The target is a tetratricopeptide repeat protein, a fold built from stacked pairs of helices. The site spans its first helices and nearby loops, with a hydrophobic patch bordered by charged residues. A 78-residue minibinder rests its first and third helices there.

Target sequence: MQGMTERLETMLAKGTDNMLLRFSLGKAYAEQDCFGDAERHLRVALEFDPDYSVAWKWLGKACLGQGDKAGARAAWESGLEAARARGDQQVVKELQVFMKRLDKEAAQEGGAAQEA

Starting binder: SKEEEKEIIKKDKEILEDMAEVMKKELPKSDPGLRDDLEMVMKRVKEAKEGKDLEKLLLVLIKLFNAYKKEIKELKKQ

The two are predicted to dock like this:
Amino acid sequence: MQGMTERLETMLAKGTDNMLLRFSLGKAYAEQDCFGDAERHLRVALEFDPDYSVAWKWLGKACLGQGDKAGARAAWESGLEAARARGDQQVVKELQVFMKRLDKEAAQEGGAAQEA
Amino acid sequence: SKEEEKEIIKKDKEILEDMAEVMKKELPKSDPGLRDDLEMVMKRVKEAKEGKDLEKLLLVLIKLFNAYKKEIKELKKQ
Repeated sequence: MQGMTERLETMLAKGTDNMLLRFSLGKAYAEQDCFGDAERHLRVALEFDPDYSVAWKWLGKACLGQGDKAGARAAWESGLEAARARGDQQVVKELQVFMKRLDKEAAQEGGAAQEA
Repeated sequence: SKEEEKEIIKKDKEILEDMAEVMKKELPKSDPGLRDDLEMVMKRVKEAKEGKDLEKLLLVLIKLFNAYKKEIKELKKQ
């Protein structure tokens, strides 16, 4: 817990706030399966820089980790728009793969999660 | 434990490396000072053995990002 995420949070508390800080926190939280905190920081990162398509990618991952398939799809669709506007074809391909995988998982989970 | 501390330091280095990559992609490539600053920071991240060294390097990265991002914002207003 004395790792970089705690240091980044301390910087936020002291008044430093920008896209790099927020994205780094969001990605780190997502990698730790802290998806709610990840989503919160990634949304702020995108307020700073809405055309940073990699942040949209991680936002969708954080939403999916919380079971929010609609939120994941929305984030990845926004990321697709941003990546196309930037000419970032690698991210375009990644997001298309993620959305196709989401559709497959939704169909499989629909069969398994019928109690909902 | 000592193994947990080594893992934290390894993860912290990865975070700093990711931050530097974000900066390289999002800030102007034509600024040779940015390139030199990022190269210096990344060398020191590689050499760091303690979390306090990495904290100092984090502060440097954040200050560099703020300075260069502010410069880009001012140019866009012209």

Every structure here, and every gain, loss or tie, is computed rather than measured. Changes always concern the binder, while three-letter names refer to the target unless marked otherwise.

Q: What happens on changing methionine 19 to phenylalanine, glycine 51 to tryptophan, leucine 54 to tyrosine and leucine 59 to valine? The methionine rests on Leu20 and Ser24, and leucine 59 on Met11. Positions 51 and 54 graze Arg7 and Met4, respectively.

A: The candidate ranks far worse than the start, and the model cannot place it reliably. Three new aromatic side chains may crowd the interface.

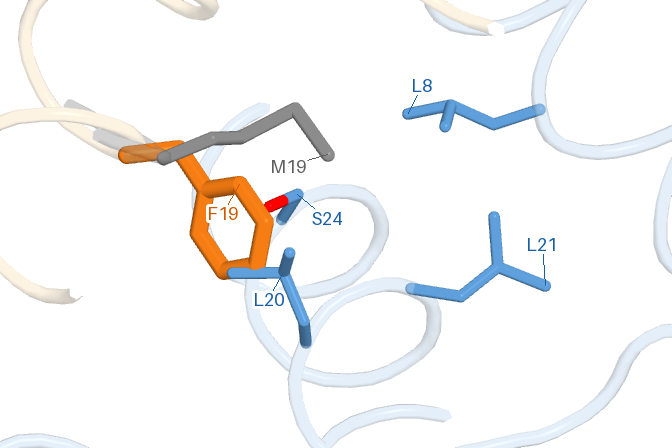
Methionine 19 to phenylalanine near Leu20 and Ser24, overlaid on the earlier pose, with the old side chain gray, the new orange and target residues blue. The close-ups each come from a single predicted structure, whose polar contacts are dashed; a bond that most other predictions lack is treated as absent in the text.

Q: How about isoleucine 8 to valine, isoleucine 15 to phenylalanine, methionine 19 to alanine and leucine 59 to lysine? Position 8 brushes Met1 and Gly3, while 15 meets Met4, 19 meets Leu20 and Ser24, and 59 meets Met11.

A: By the model, binding is far less likely. No dependable pose emerges, perhaps because alanine and lysine cover the hydrophobic patch poorly.

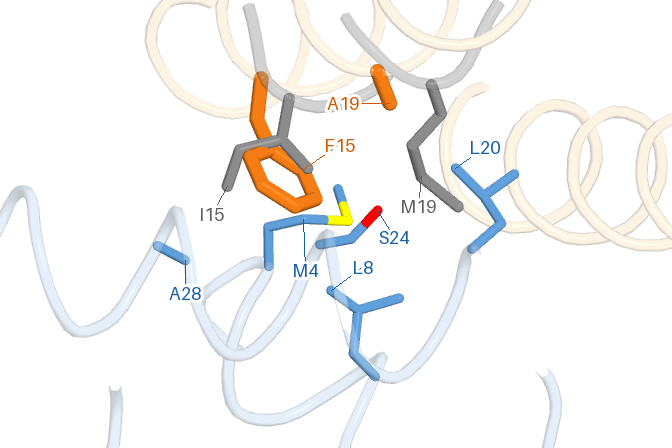
Isoleucine 15 to phenylalanine and methionine 19 to alanine, near Met4, Leu20 and Ser24.

Q: What about methionine 19 to isoleucine with lysine 69 to aspartate? The methionine lies against Leu20 and Ser24, and the lysine forms a salt bridge with Asp49.

A: The pair is expected to reduce affinity sharply, and its placement is uncertain. Aspartate could repel Asp49, and branched isoleucine may not fit where flexible methionine does.

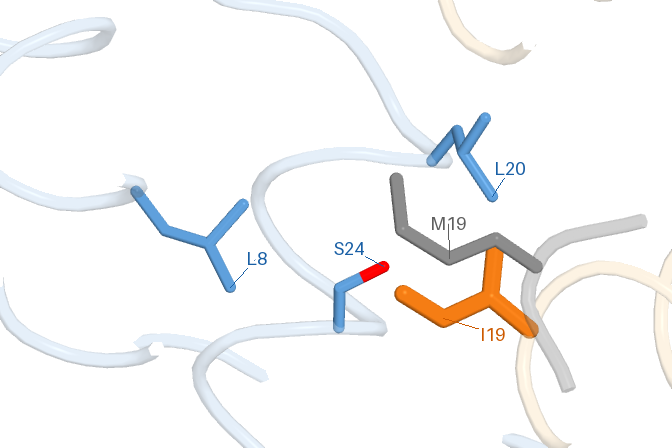
Methionine 19 to isoleucine, beside Leu8, Leu20 and Ser24.

Q: What comes of glutamate 26 to valine and phenylalanine 65 to tyrosine? The glutamate touches Tyr52 and pairs with Arg86, but sits near the similarly charged Asp49. The phenylalanine covers Asn18, Met19 and Leu20.

A: This candidate ranks better and becomes the current lead. Valine nestles against the target's Met19 and Tyr52, while tyrosine keeps Asn18 and Leu20. Relief from repulsion by Asp49 plausibly helps, though either change could be responsible.

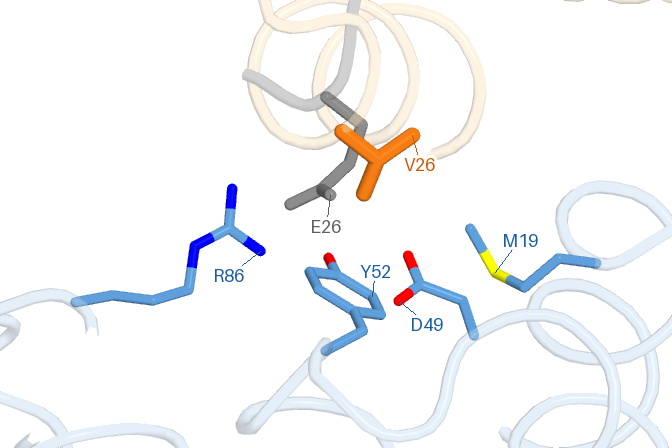
Glutamate 26 to valine, among the target's Met19, Asp49, Tyr52 and Arg86.

Q: How does the current lead take isoleucine 15 to leucine and methionine 19 to threonine? The isoleucine contacts Met4, the methionine Leu20 and Ser24.

A: It ranks far worse. Leucine shifts to Ser24 and Lys27, while threonine keeps Leu20 and hydrogen bonds to Ser24. The binder's Asp12 loses its hydrogen bond to Met4, suggesting a looser hold on that end of the target.

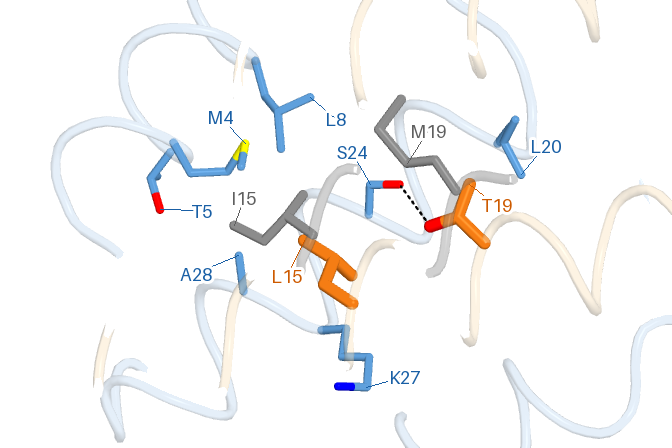
Isoleucine 15 to leucine and methionine 19 to threonine, with Met4, Leu20, Ser24 and Lys27.

Q: And methionine 40 to arginine with tyrosine 65 to phenylalanine? Position 40 has no stable target contact, and the tyrosine leans on Asn18 and Leu20.

A: These changes are expected to reduce affinity. Arginine finds no partner, and phenylalanine regains the target's Met19. The contacts don't explain the drop, though the tyrosine hydroxyl may matter.

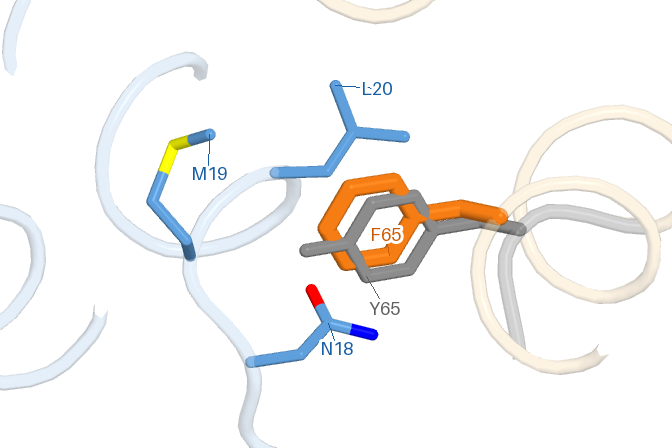
Tyrosine 65 to phenylalanine, against the target's Asn18, Met19 and Leu20.

Q: What follows from aspartate 12 to glutamine and leucine 16 to phenylalanine? Both old residues touch Met4, and the aspartate also meets Gly3 and hydrogen bonds to the Met4 backbone.

A: The model finds this candidate much less likely to bind. Both replacements reach Met4, but the hydrogen bond and Gly3 contact disappear. A short aspartate may suit the exposed backbone at the start of a target helix.

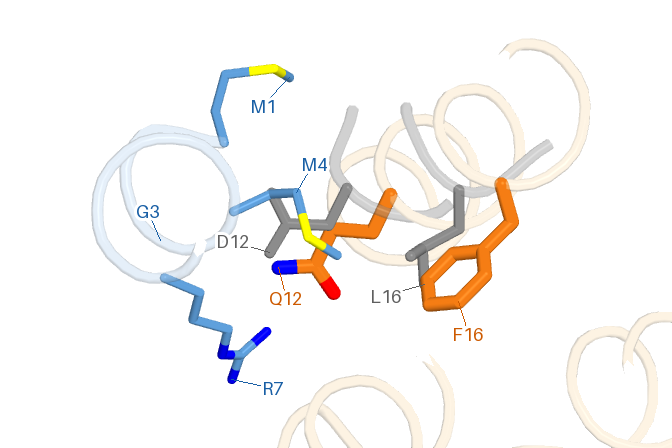
Aspartate 12 to glutamine and leucine 16 to phenylalanine, around Gly3 and Met4.

Q: How do aspartate 18 to threonine and glycine 51 to glutamine fare? The aspartate forms a salt bridge with Lys27, and the glycine only skims Met1 and Arg7.

A: They are expected to enhance affinity, and both join the current lead. Threonine lies against Phe23 and hydrogen bonds to Lys27. Glutamine reaches Met1 and hydrogen bonds to the Gln2 backbone. Together, these additions seem to outweigh the lost salt bridge and contacts shed elsewhere.

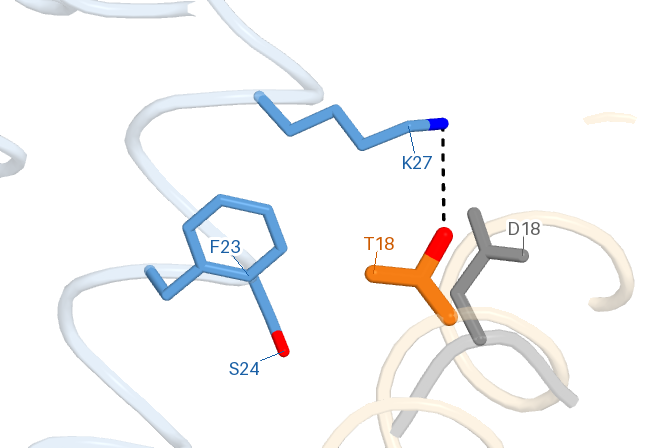
Aspartate 18 to threonine, beside Phe23, Ser24 and Lys27.

Q: What of glutamate 5 to aspartate, valine 26 to glutamate, leucine 54 to lysine and glutamate 55 to glutamine? Position 5 touches Met1, the valine meets the target's Met19 and Tyr52, and the other two graze Met4.

A: The result ranks far worse. Positions 5, 26 and 54 hold no lasting contacts, and glutamine merely brushes Arg7. Lost packing and a negative charge returning near Asp49 are likely contributors.

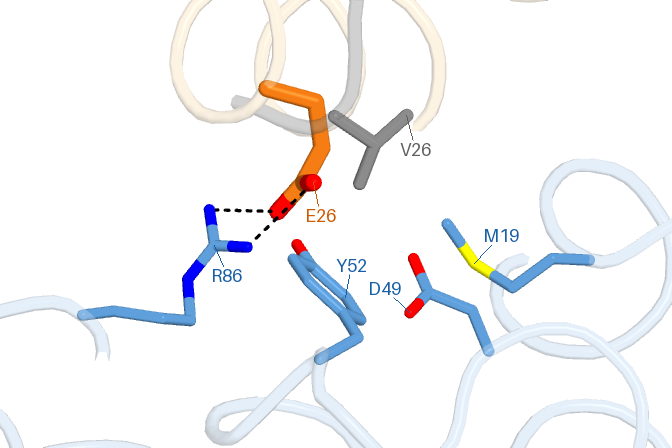
Valine 26 to glutamate, near Asp49, Tyr52 and Arg86.

Q: Suppose the changes are glutamate 5 to tyrosine, aspartate 12 to glutamate, leucine 59 to alanine and tyrosine 65 to leucine? Position 5 contacts Met1, 12 holds Gly3 and Met4, 59 skims Arg7 and Met11, and 65 covers Asn18 and Leu20.

A: A large reduction in affinity is expected. The new glutamate keeps the Met4 backbone bond but loses Gly3, leucine retains only Leu20, and positions 5 and 59 disengage. The binder's Val26 also loses its partners, so the cost is probably spread widely.

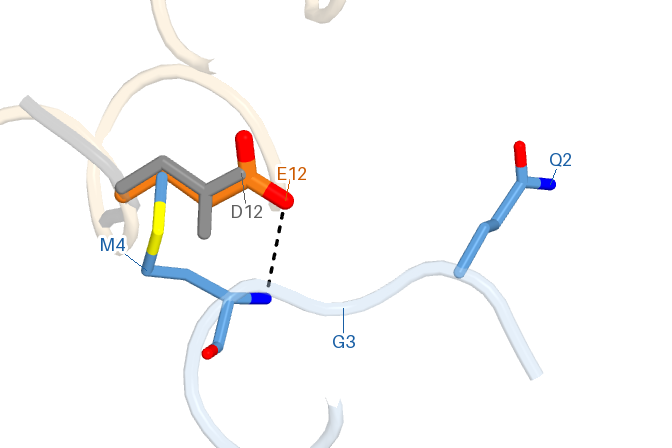
Aspartate 12 to glutamate, beside Gln2, Gly3 and Met4.

Q: What do isoleucine 8 to valine, aspartate 12 to asparagine, leucine 59 to phenylalanine and tyrosine 65 to glycine do? The isoleucine meets Met1, the aspartate Gly3 and Met4, and the tyrosine Asn18 and Leu20. The leucine hardly reaches Arg7 and Met11.

A: Binding becomes far less likely, by the model, which settles on no trustworthy pose. Removing the ring at 65 could leave a gap, and glycine tends to destabilize helices.

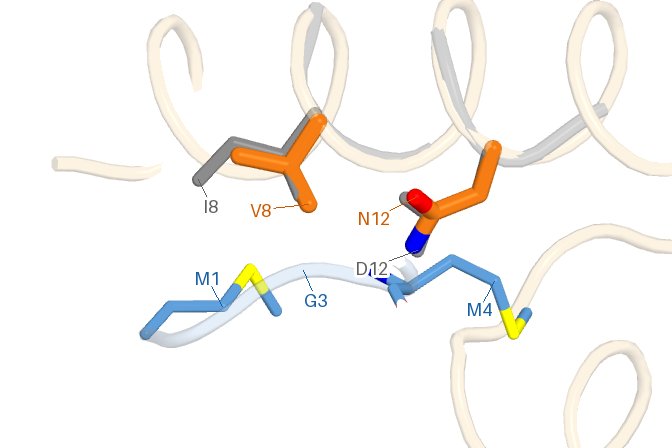
Aspartate 12 to asparagine and isoleucine 8 to valine, overlaid on the earlier pose near Met1, Gly3 and Met4.

Q: How about valine 22 to isoleucine and leucine 59 to isoleucine? The valine sits among the target's Met19, Leu20, Phe23 and Tyr52, while the leucine grazes Arg7 and Met11.

A: This pair ranks far worse. Position 22 keeps the same partners, and 59 loses its faint contacts. That hardly explains such a drop, though the pocket around 22 may be too snug for another carbon.

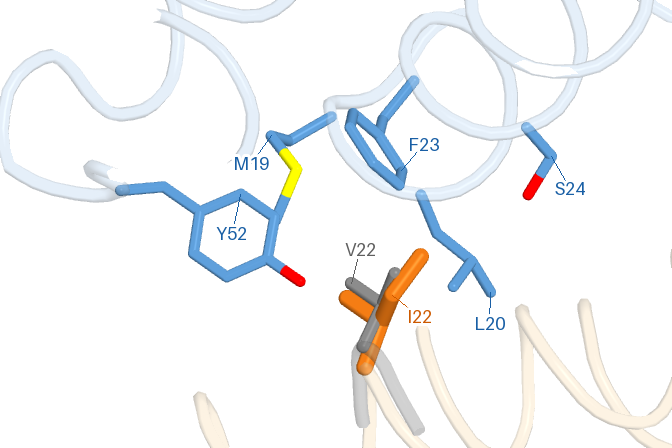
Valine 22 to isoleucine, among the target's Met19, Leu20, Phe23 and Tyr52.

Q: What is the effect of glutamate 55 to aspartate and leucine 64 to threonine? The glutamate lightly touches Met4, and the leucine has no regular target partner.

A: Predicted affinity is about the same, so the current lead stays. Aspartate forms a salt bridge with Arg7, and threonine stays off the target. Surface salt bridges compete with water, which may limit the benefit.

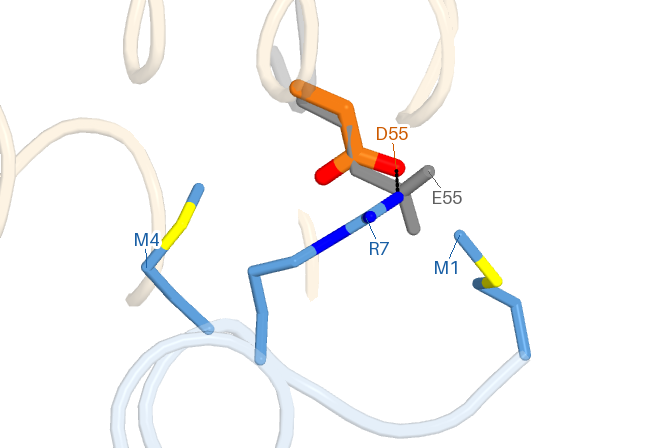
Glutamate 55 to aspartate, near Met4 and Arg7.

Q: And glutamate 14 to lysine with valine 60 to isoleucine? The glutamate sits near the like charge of Glu31, while the valine has no stable target contact.

A: The candidate ranks about level, and neither change is kept. Lysine removes the repulsion but scarcely reaches Glu31, and isoleucine gains no partner. That charge pairing may be too peripheral to matter much.

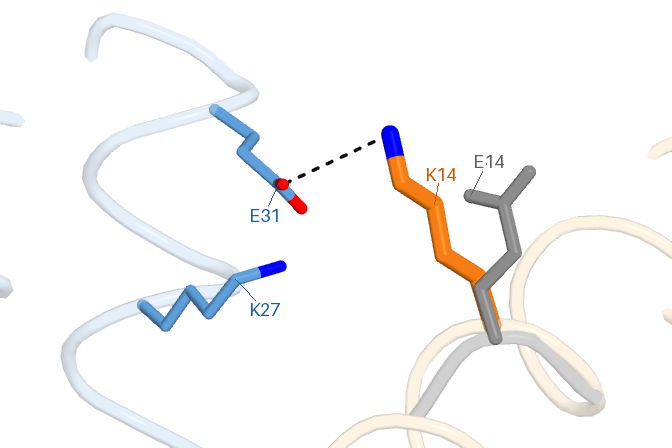
Glutamate 14 to lysine, near Lys27 and Glu31.

Q: What happens with lysine 11 to alanine, methionine 23 to isoleucine, valine 26 to lysine and leucine 27 to tyrosine? The methionine rests on Leu20, and the valine on the target's Met19 and Tyr52. The others lack steady contacts.

A: More likely to bind, by the model, this candidate becomes the current lead. The new lysine keeps valine's partners and adds a salt bridge with Asp49. Isoleucine only brushes Leu20, and positions 11 and 27 stay clear. Lysine's hydrocarbon stem and positive tip offer a plausible explanation, though its effect is not isolated.

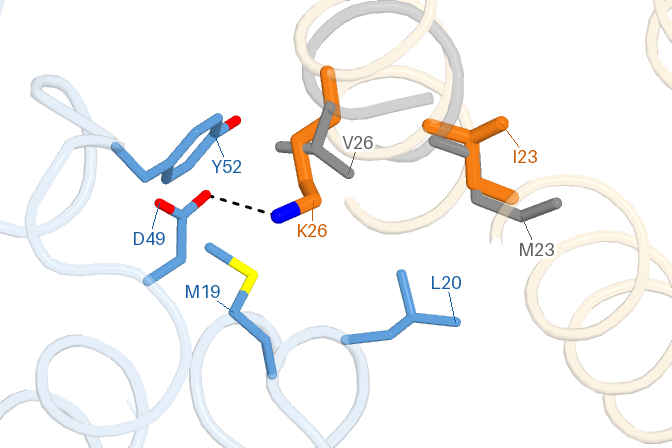
Valine 26 to lysine and methionine 23 to isoleucine, with Leu20, Asp49 and Tyr52.

Q: How do lysine 26 to isoleucine and tyrosine 65 to histidine compare? The lysine engages the target's Met19, Tyr52 and Asp49, and the tyrosine Asn18 and Leu20.

A: They are expected to reduce affinity greatly. Isoleucine retains only the target's Met19, and histidine only Leu20. Giving up the salt bridge along with packing at both positions probably accounts for it.

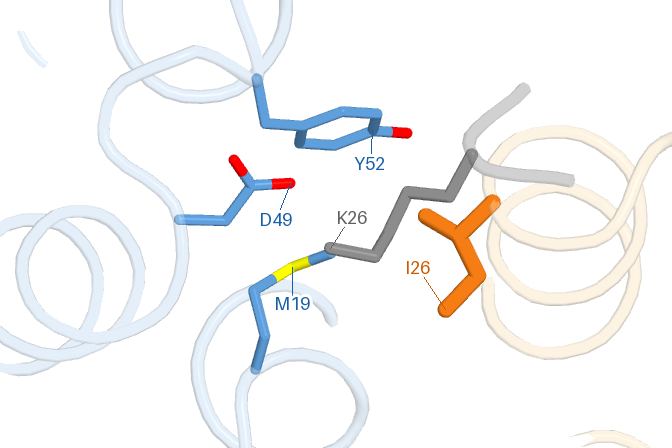
Lysine 26 to isoleucine, beside the target's Met19, Asp49 and Tyr52.

Q: What about methionine 19 to tyrosine, glutamate 21 to glutamine, glutamine 51 to asparagine and leucine 61 to isoleucine? The methionine now touches Leu8, Leu20 and Ser24. Position 21 grazes Tyr52, 51 holds Met1 and the Gln2 backbone, and 61 has no lasting contact.

A: The candidate ranks far worse. It docks differently, with tyrosine on Met4 and Ser24, position 21 skimming Arg7, and 51 and 61 unengaged. The ring may not fit the space methionine fills.

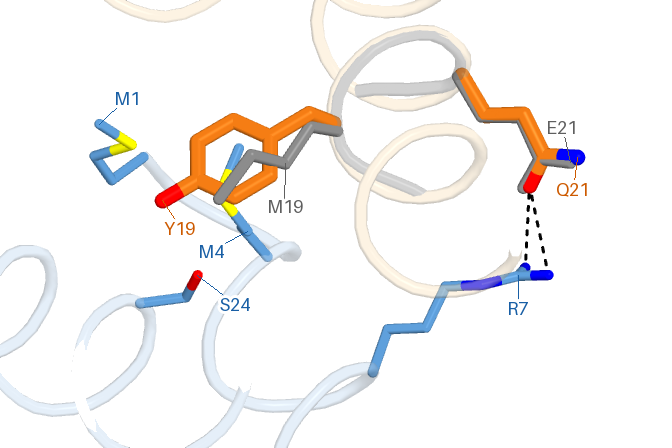
Methionine 19 to tyrosine and glutamate 21 to glutamine near Met4, Arg7 and Ser24, with the old binder overlaid on the new pose.

Q: What comes of lysine 26 to arginine, glutamine 51 to glycine, leucine 57 to isoleucine and tyrosine 65 to phenylalanine? The lysine meets the target's Met19, Asp49 and Tyr52, the glutamine Met1 and Gln2, and the tyrosine Asn18 and Leu20. The leucine has no regular partner.

A: Binding is less likely, by the model. Arginine keeps Asp49 and Tyr52 but approaches the positive Arg86, and glycine loses the backbone bond. Either could hurt, even as phenylalanine adds the target's Met19 and isoleucine stays clear.

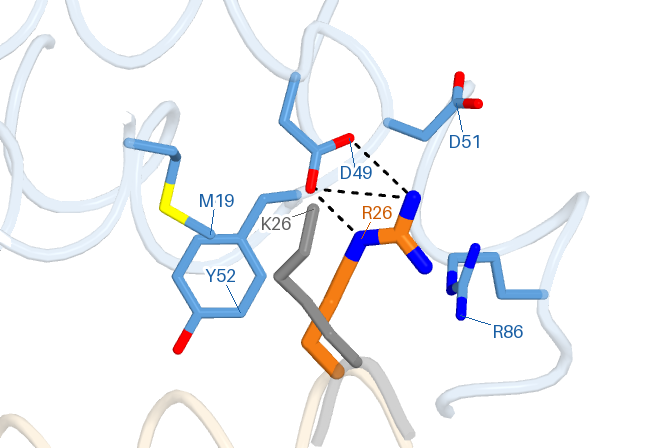
Lysine 26 to arginine, among Asp49, Tyr52 and Arg86.

The best design overall is the candidate that introduces lysine at 26, and it ranks far better than the start. This binder carries Ala11, Thr18, Ile23, Lys26, Tyr27, Gln51 and Tyr65.

Final binder: SKEEEKEIIKADKEILETMAEVIKKKYPKSDPGLRDDLEMVMKRVKEAKEQKDLEKLLLVLIKLYNAYKKEIKELKKQ

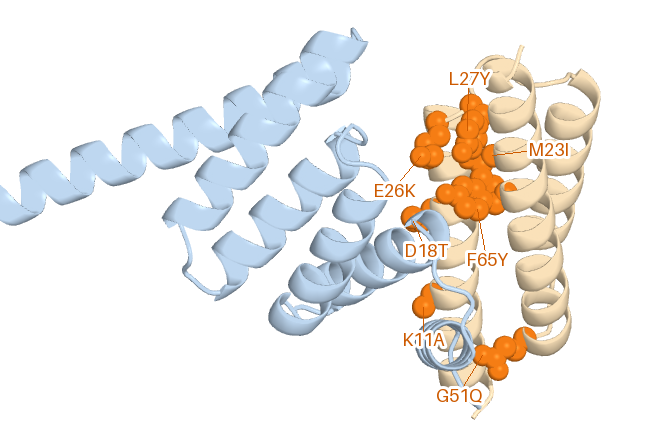
The final complex, with the target pale blue, the binder pale orange and side chains that differ from the start as orange spheres.

The predictions favor a closely fitted hydrophobic center. The binder's Ile15, Met19, Val22, Leu58 and Ile62 cover a patch that includes the target's Met4, Leu8, Met11, Leu20 and Phe23. Flexible methionine at 19 and compact valine at 22 look worth keeping, as does tyrosine at 65, over Asn18 and Leu20.

Around that center, they favor side chains that both pack and make a polar contact: aspartate at 12 for the Met4 backbone, threonine at 18 for Phe23 and Lys27, glutamine at 51 for Met1 and Gln2, and lysine at 26 for Tyr52 and Asp49. Adjusting charges or salt bridges at 14 and 55 brings no evident predicted gain.

They disfavor acidic residues near Asp49, losing the tyrosine at 65, and small, branched or aromatic replacements at 19. Every candidate that replaces the binder's Leu59 also ranks far worse, despite its modest contacts. Because the changes all come in groups, each single-position preference remains an inference.